# Tuning a nanobody against an Acidianus TrmB regulator

The target is a TrmB family transcriptional regulator from Acidianus, possibly a single domain of it: MERESISRYSSVLSTNSGLKVRSDQLIKAIYGLSETDLMVLKALTELNNATANQISKRINVNKSSVIKSLKILNERGFVERSKSRSAGKGRPTFVYTINIQLPSKIREDLKQLAESF

The starting binder is a nanobody: QVQLVESGGGVVQPGRSLRLSCAASGSISSFNAIGWYRQAPGKQRELVASIGIKYGITNYADSVKGRFTISRDNSKNTMYLQMNSLKPEDTAVYYCYAVRYGPNAGDLFGADEYWGQGTQVTVSS

In silico complex, binder last:
């Protein structure tokens, strides 16, 4: 039987009062991401740069769903893409990476949310 | 802790070129991405160029596309920014930046971020 293994470990955020929250679930909730969107982001942190096909194979999600997630993530500034020509063949393929500014974006967004109370 | 040290800044006339270097104290192949930021007086720090380490995919700010080229030499643990056709608007302190995500996916809060101390580039008309 195949098993989902993409998210074996995640950072746990803690407070002095003992509250514990998984960082991946916090990001999902704050930005309204689907489970597939989160899986795609996690795959990119492992793969660094990847095609939709490489992501699809890594997370065992059909390619069309991965492409939909990548479009949403790209529009929201979470991932970037560029065209890559594979081995001189046909259509160029997009390669995706996490936006290098994403860690600072997340921290700044959280800071602004905290200040809005 | 990895240290990043920039060099190659200076004062140049418009239309000239400069090449910035960023030397890392550890292997740059351990990063997920590296890049250059700049900050002009009174402005926010902005991304100029980045390169993903595994596949070498580059991204550039629109204002520098076609003029600047980011590259790396893994054997020297060094990243470069070739800056051609410099304009007065390129005047800023330039910072080297690197990011490494944790060994397991999804921990974007646990990303290790590294900054250089900056090098001044002045393009004087």
């Amino acid at each position: 039987m195949e098993r989902e293994s993409i998210s074996r470990y995640s950072s746990v955020l803690s407070t002095n009062s003992g509250l514990k929250v998984r960082s991946d679930q916090l990001i999902k909730a704050i930005y309204g991401l689907s489970e597939t969107d989160l899986m795609v982001l996690k795959a990119l942190t492992e793969l660094n740069n990847a095609t939709a096909n490489q992501i699809s194979k890594r997370i065992n999600v059909n390619k069309s769903s991965v492409i939909k997630s990548l479009k949403i993530l790209n529009e929201r500034g979470f991932v970037e893409r560029s065209k890559s020509r594979s081995a001189g063949k046909g259509r160029p393929t997009f390669v995706y990476t996490i936006n290098i500014q994403l860690p600072s974006k997340i921290r700044e967004d959280l800071k602004q949310l905290a200040e809005s109370f | 802790q990895v240290q990043l040290v920039e060099s190659g800044g200076g004062v140049v006339q418009p239309g000239r070129s400069l090449r910035l270097s960023c030397a890392a104290s550890g292997s740059i192949s351990s990063f997920n991405a590296i890049g250059w930021y700049r900050q002009a007086p009174g402005k926010q720090r902005e991304l100029v160029a980045s390169i993903g380490i595994k596949y070498g995919i580059t991204n550039y700010a629109d204002s520098v596309k076609g003029r600047f080229t980011i590259s790396r030499d893994n054997s020297k643990n060094t990243m470069y920014l070739q800056m051609n056709s410099l304009k007065p608007e390129d005047t800023a302190v330039y910072y080297c930046y690197a990011v490494r995500y944790g060994p397991n996916a999804g921990d974007l809060f646990g990303a290790d971020e590294y900054w250089g101390q900056g090098t001044q580039v002045t393009v004087s008309s």

Numbering runs sequentially along each chain, without an antibody scheme. All structures and binding outcomes here are computed, not measured.

The nanobody starts out engaging the site mainly through CDR3, its third binding loop. Its Leu108 and Phe109 meet a largely hydrophobic, helical patch that includes target Ile27, Leu102 and Ile106, while its Tyr101 lies against target Thr45 and Ile98. From CDR2, Ile57 reaches a target loop at Asn49.

## 1. What does Val99Leu do?

Prediction: Predicted binding is essentially unchanged, and the starting design remains the running best.

In CDR3, Val99 has no consistent partner. The longer leucine reaches target Ile100 and Pro103, but the added hydrophobic contact brings no clear benefit.

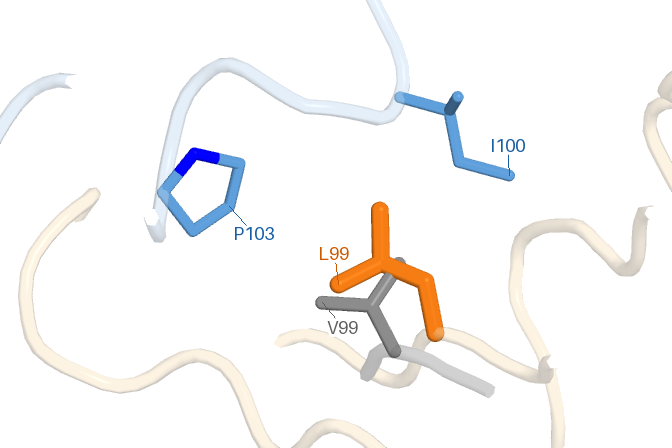
Val99Leu beside target Ile100 and Pro103, with the old side chain gray, the new one orange and target residues blue. The close-ups each come from a single predicted structure, whose polar contacts are dashed; a bond that most other predictions lack is treated as absent in the text.

## 2. How does Tyr55Val fare?

Prediction: The variant is about level with the start by the score and is not kept.

Tyr55 in CDR2 only grazes target Leu47, whereas the compact valine settles against target Asn49 and Val95. The aromatic ring seems dispensable in this pose.

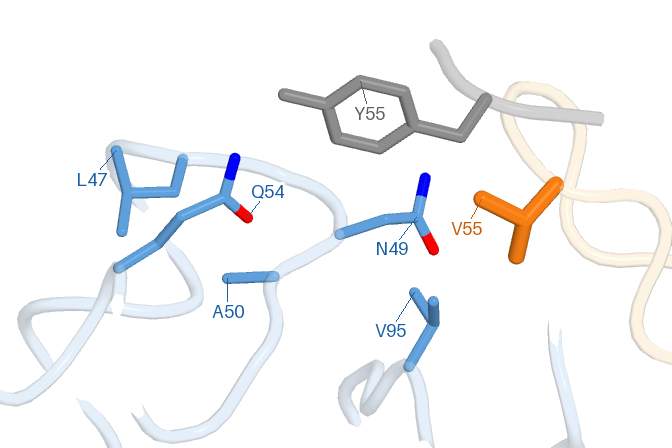
Tyr55Val with target Leu47, Asn49, Gln54 and Val95.

## 3. What happens with Phe109Leu + Gly110Gln?

Prediction: Predicted affinity rises, making this the running best.

At CDR3 position 109, leucine keeps phenylalanine's contacts with target Ser23, Ile27 and Ile106, drops target Leu110 and adds a backbone hydrogen bond to target Arg107. Binder Gln110 hydrogen-bonds to target Ser11, where glycine had no steady contact. Adding polar bonds while retaining most of the packing may explain the gain, though neither mutation is tested alone.

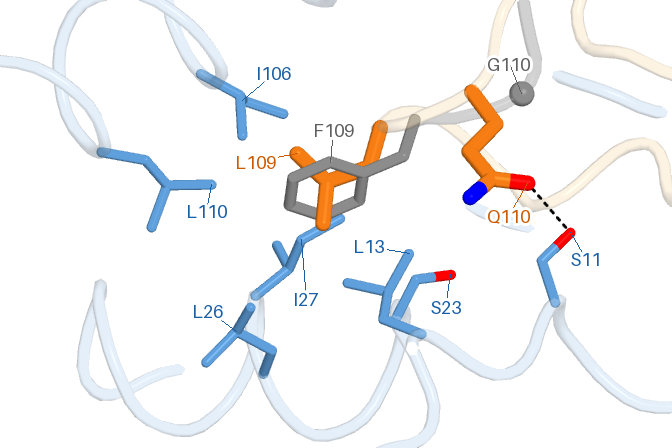
Phe109Leu + Gly110Gln with target Ser11, Ser23, Ile27 and Ile106.

## 4. What is the effect of Tyr101Trp?

Prediction: Predicted binding is greatly improved, and the mutation joins the running best.

Like tyrosine, tryptophan at this CDR3 position covers target Thr45 and Ile98, but it also reaches target Pro103. Its broader ring probably fits this mostly nonpolar surface better. The pose also adjusts, giving binder Asn59 a hydrogen bond to target Thr97 while binder Gln110 loses its bond to target Ser11.

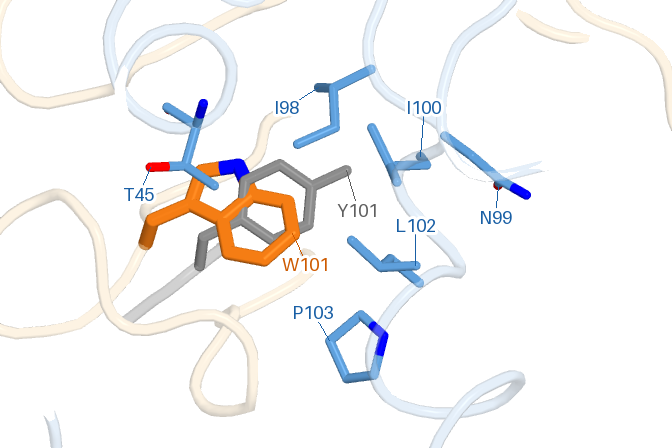
Tyr101Trp with target Thr45, Ile98 and Pro103.

## 5. What comes of Gly52Phe + Tyr55Asn + Gly106Glu + Leu108Glu?

Prediction: The combination is expected to hurt badly and is dropped.

In the running best, CDR2's Gly52 and Tyr55 sit by target Leu47. In CDR3, Gly106 bonds through its backbone to target Thr45, and Leu108 contacts target Ile27, Leu41 and Lys42. The variant cannot be placed reliably, so crowding at the glycines and charge in a hydrophobic patch are only possible explanations.

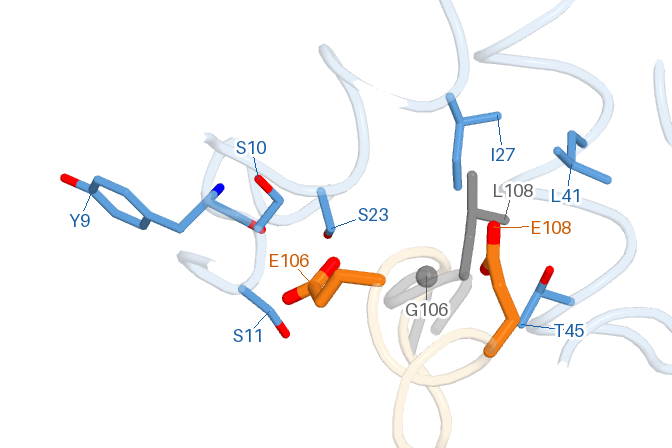
Gly106Glu + Leu108Glu with target Tyr9, Ile27, Leu41 and Thr45.

## 6. How does Lys54Val + Leu108Trp compare?

Prediction: It is far inferior to the running best by the score.

In CDR3, Trp108 touches more hydrophobic surface than leucine, adding target Phe78 and Ile98 among others, but the pose moves. In CDR2, Val54 rests on target Asn48 and cannot replace lysine's salt bridge to target Glu46. Hydrogen bonds to target Asn49 also disappear. These polar losses may outweigh the extra packing.

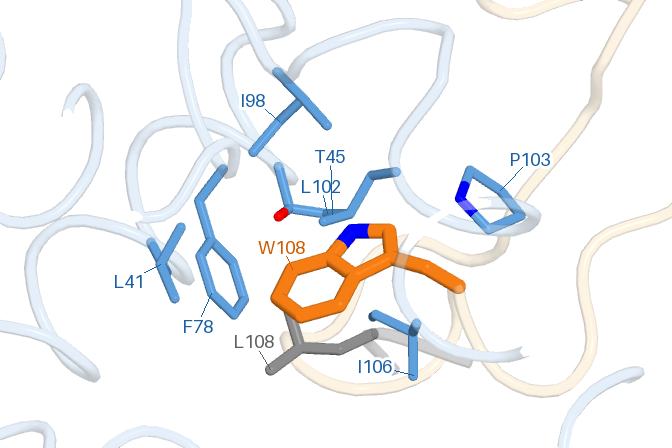
Leu108Trp with target Leu41, Phe78, Ile98 and Ile106.

## 7. What does Ser50Lys + Gly52Ser + Asn59Ile + Leu109Gln do?

Prediction: Predicted affinity falls sharply, so the running best stands.

In CDR2, Lys50 trades serine's side-chain bond to target Asn49 for one to target Thr97, Ser52 bonds to the backbone of target Leu47, and Ile59 replaces hydrogen bonds to target Ser82 and Thr97 with packing. In CDR3, polar Gln109 leaves target Leu13, Ser23 and Ile27. The salt bridge to target Glu46 also breaks, and any of these losses could contribute.

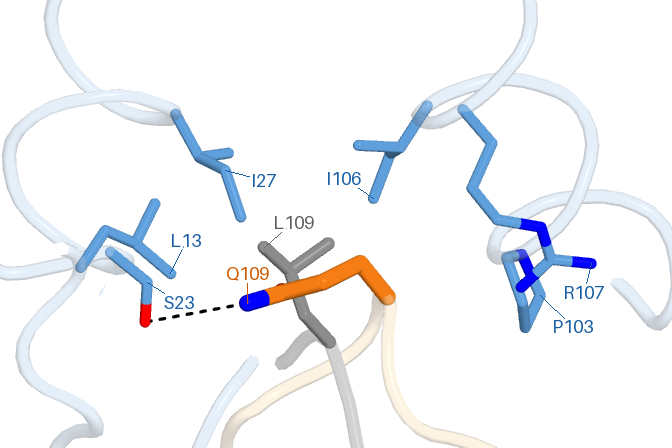
Leu109Gln with target Leu13, Ile27, Ile106 and Arg107.

## 8. What about Asn59Gln + Asp107Ser?

Prediction: Predicted binding is reduced, and the pair is set aside.

One carbon longer than asparagine, Gln59 in CDR2 gives up the hydrogen bonds to target Ser82 and Thr97 and leans on target Glu80 in a shifted pose. Ser107 in CDR3 stays against target Tyr9 but lacks aspartate's bond to target Ser11. Polarity alone seems insufficient without the matching reach.

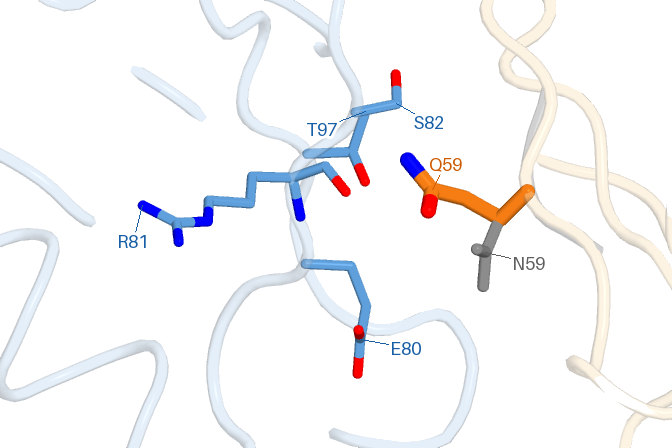
Asn59Gln near target Glu80, Ser82 and Thr97, with the old binder overlaid on the new pose.

## 9. How does Gly52Ala + Thr58Ser fare?

Prediction: These CDR2 mutations are expected to hurt substantially and are not kept.

Binder Gly52 skims the target's Leu47 to Asn49 loop, whereas alanine meets target Thr97 as the pose shifts and the salt bridge to target Glu46 is lost. Binder position 58 makes little contact either way. There may be no room for even a methyl group beside that loop, although the two effects are not separated.

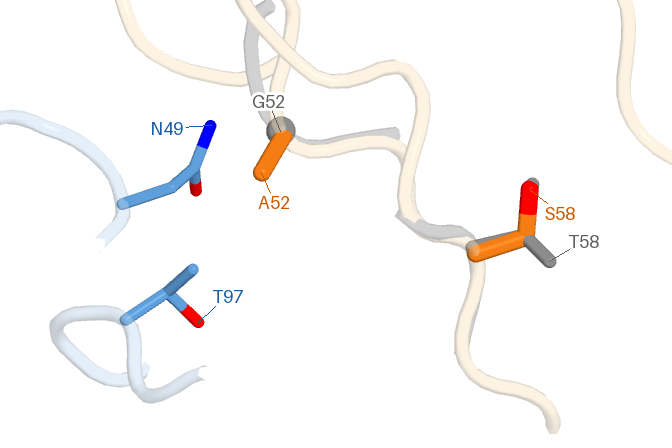
Gly52Ala + Thr58Ser near target Asn49 and Thr97, with the old binder overlaid on the new pose.

## 10. What happens with Tyr97Arg + Gly106Arg?

Prediction: Predicted binding is greatly reduced, leaving the running best in place.

In CDR3, Arg97 largely loses tyrosine's packing against target Ile100. Arg106 forms salt bridges with target Glu4 and Glu46, but glycine's backbone bond to target Thr45 is gone and the pose changes. The new charge pairs apparently cannot make up for the disturbed fit.

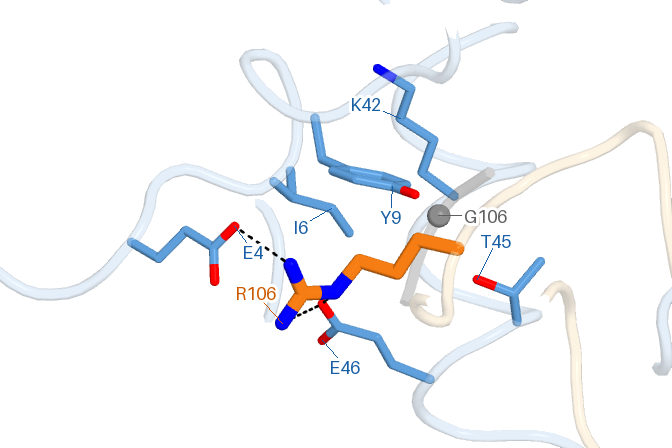
Gly106Arg with target Glu4, Tyr9, Thr45 and Glu46.

## 11. What comes of Gly52Ala + Thr58Ser + Trp101Ile + Leu108Arg?

Prediction: The variant is far inferior by the score and is discarded.

No dependable pose emerges to show new contacts. The CDR2 pair is already unfavorable by itself. In CDR3, isoleucine removes the broad ring from target Thr45, Ile98 and Pro103, and arginine puts charge where leucine met target Ile27 and Leu41, both plausible further costs.

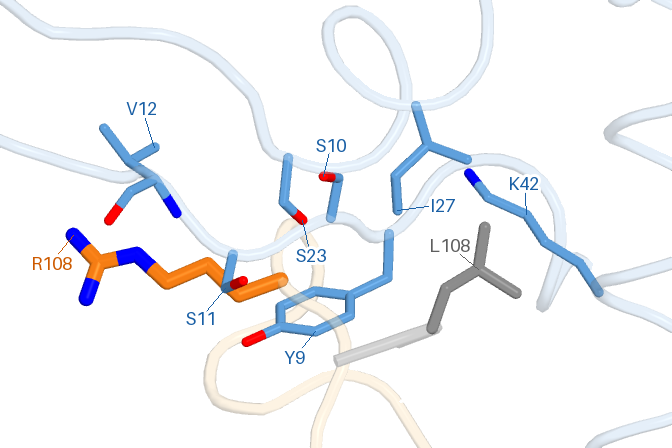
Leu108Arg near target Ser23, Ile27 and Lys42, with the variant overlaid on the earlier pose.

## 12. How does Ala105Gly + Leu109Val + Ala111Asn + Glu113Val compare?

Prediction: It is superior by the score, and all four CDR3 mutations enter the running best.

Binder Asn111 packs against target Pro103, which alanine only brushed, and hydrogen-bonds to the backbone of target Ile100. Binder Val109 covers less than leucine but keeps target Ser23 and Ile27 and restores the backbone bond to target Arg107. Binder Gly105 gives up alanine's contact with target Glu46, while position 113 stays peripheral. The added hydrogen bonds may help, but the credit belongs to the set.

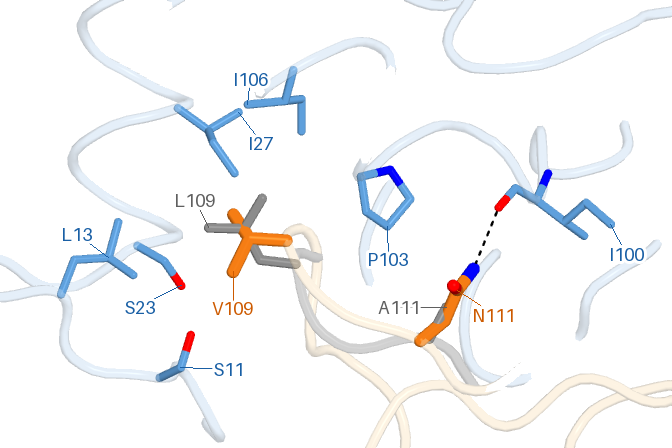
Leu109Val + Ala111Asn with target Ser23, Ile27, Ile100 and Pro103.

## 13. What is the effect of Asn104Leu + Leu108Tyr?

Prediction: Predicted affinity falls, and neither CDR3 mutation is kept.

Binder position 104 hardly engages either way. Binder Tyr108 keeps leucine's partners, target Ile27 and Leu41, and adds target Asp24, Leu38, Lys42 and Thr45. Yet binder Lys54 loses its salt bridge to target Glu46, suggesting that bulk here may cost contacts elsewhere.

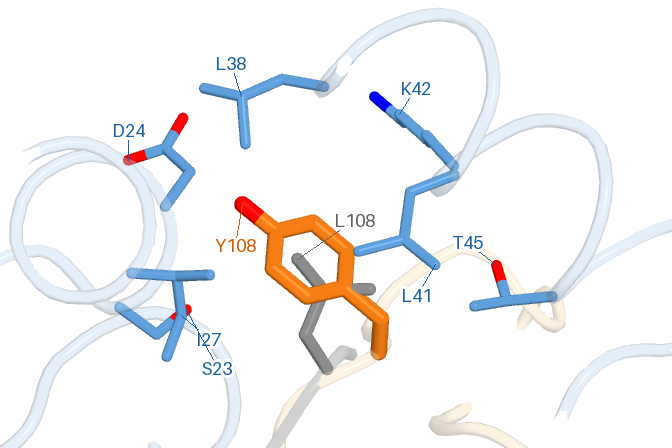
Leu108Tyr with target Asp24, Ile27, Leu38 and Leu41.

## 14. What does Gly52Leu + Ile57Met do?

Prediction: This CDR2 pair is expected to hurt severely, so the running best holds.

Binder Leu52 presses against target Leu47, which glycine only skimmed. Binder Met57 loses both isoleucine's packing and its backbone bond with target Asn49, and binder Ser50 loses its backbone bond there too. A side chain at 52 may be wedging the loops apart, though methionine could also be responsible.

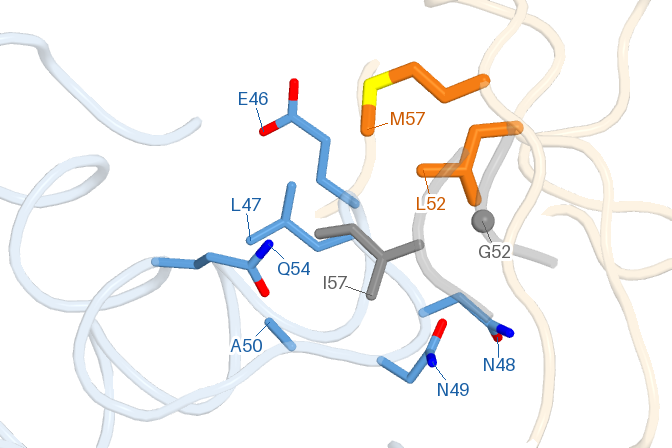
Gly52Leu + Ile57Met with target Glu46, Leu47, Asn48 and Asn49.

## 15. What about Asp107Asn?

Prediction: Predicted binding is about the same, and aspartate stays.

Asp107 in CDR3 rests against target Tyr9, while its neutral counterpart only brushes target Ser11. Neither that packing nor the negative charge appears essential here.

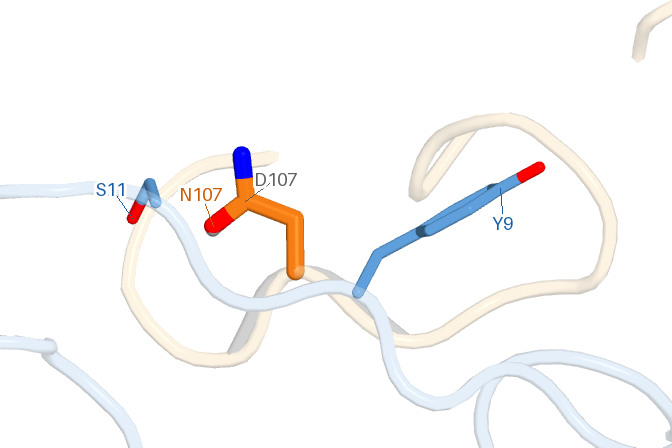
Asp107Asn with target Tyr9 and Ser11.

## 16. How does Ser50Pro + Tyr97Trp + Leu108Gly + Gln110Arg fare?

Prediction: Predicted affinity falls steeply, and the variant is dropped.

Without a reliable pose, the cause is uncertain. Proline in CDR2 lacks the hydrogen-bond donors of Ser50, which bonds to target Asn48 and Asn49. In CDR3, glycine removes the side chain touching target Ile27 and Leu41, tryptophan enlarges the ring at target Ile100, and arginine replaces a glutamine that scarcely meets target Pro103.

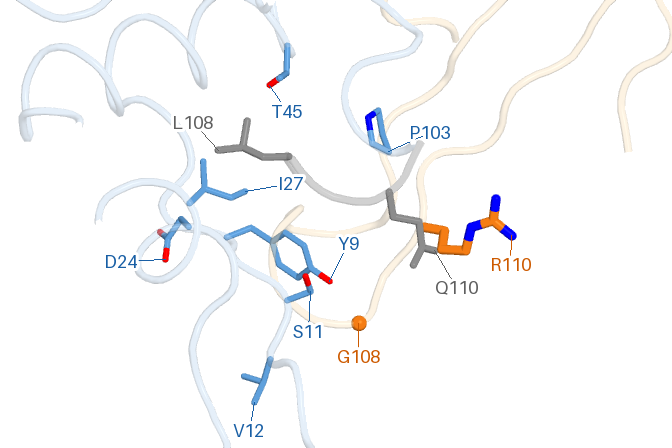
Leu108Gly + Gln110Arg near target Ser11, Ile27 and Pro103, with the variant overlaid on the earlier pose.

## The resulting design

Variant 12 is the overall best, far superior to the start by the score, with a confidently modelled interface. It carries Tyr101Trp + Ala105Gly + Phe109Val + Gly110Gln + Ala111Asn + Glu113Val.

Its sequence is: QVQLVESGGGVVQPGRSLRLSCAASGSISSFNAIGWYRQAPGKQRELVASIGIKYGITNYADSVKGRFTISRDNSKNTMYLQMNSLKPEDTAVYYCYAVRWGPNGGDLVQNDVYWGQGTQVTVSS

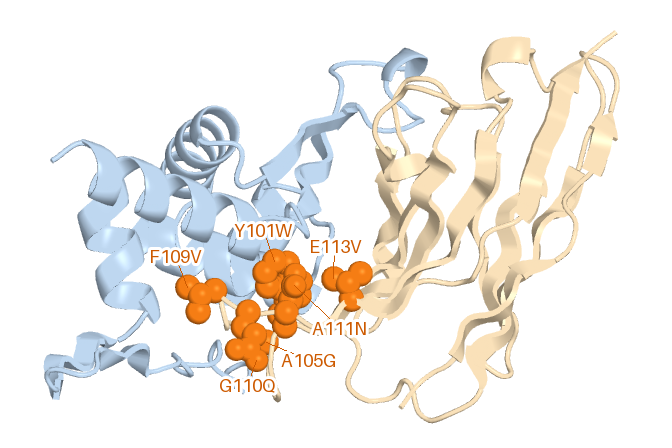
The final complex, with the target pale blue, the binder pale orange and side chains that differ from the start as orange spheres.

## What this target wants from a binder

In CDR3, the predictions favor a broad aromatic at 101 against target Thr45, Ile98 and Pro103. Tryptophan there is the only gain traced to a single mutation. They also favor modest aliphatic side chains, Leu108 and Leu109 or Val109, beside target Ile27. The best design further has binder Tyr97 and Asn111 engaging target Ile100, and binder Gly106 bonding to target Thr45.

In CDR2, they favor a close polar fit: tiny Gly52, hydrogen bonds from Ser50 and the Ile57 backbone to target Asn49, Asn59 reaching target Ser82 and Thr97, and positive Lys54 paired with target Glu46.

The predictions disfavor adding side chains at binder 52 or 106, and making 108 aromatic, charged or glycine, though all this evidence comes from combined mutations. Extra contact is best avoided when it displaces the existing hydrogen bonds and salt bridge.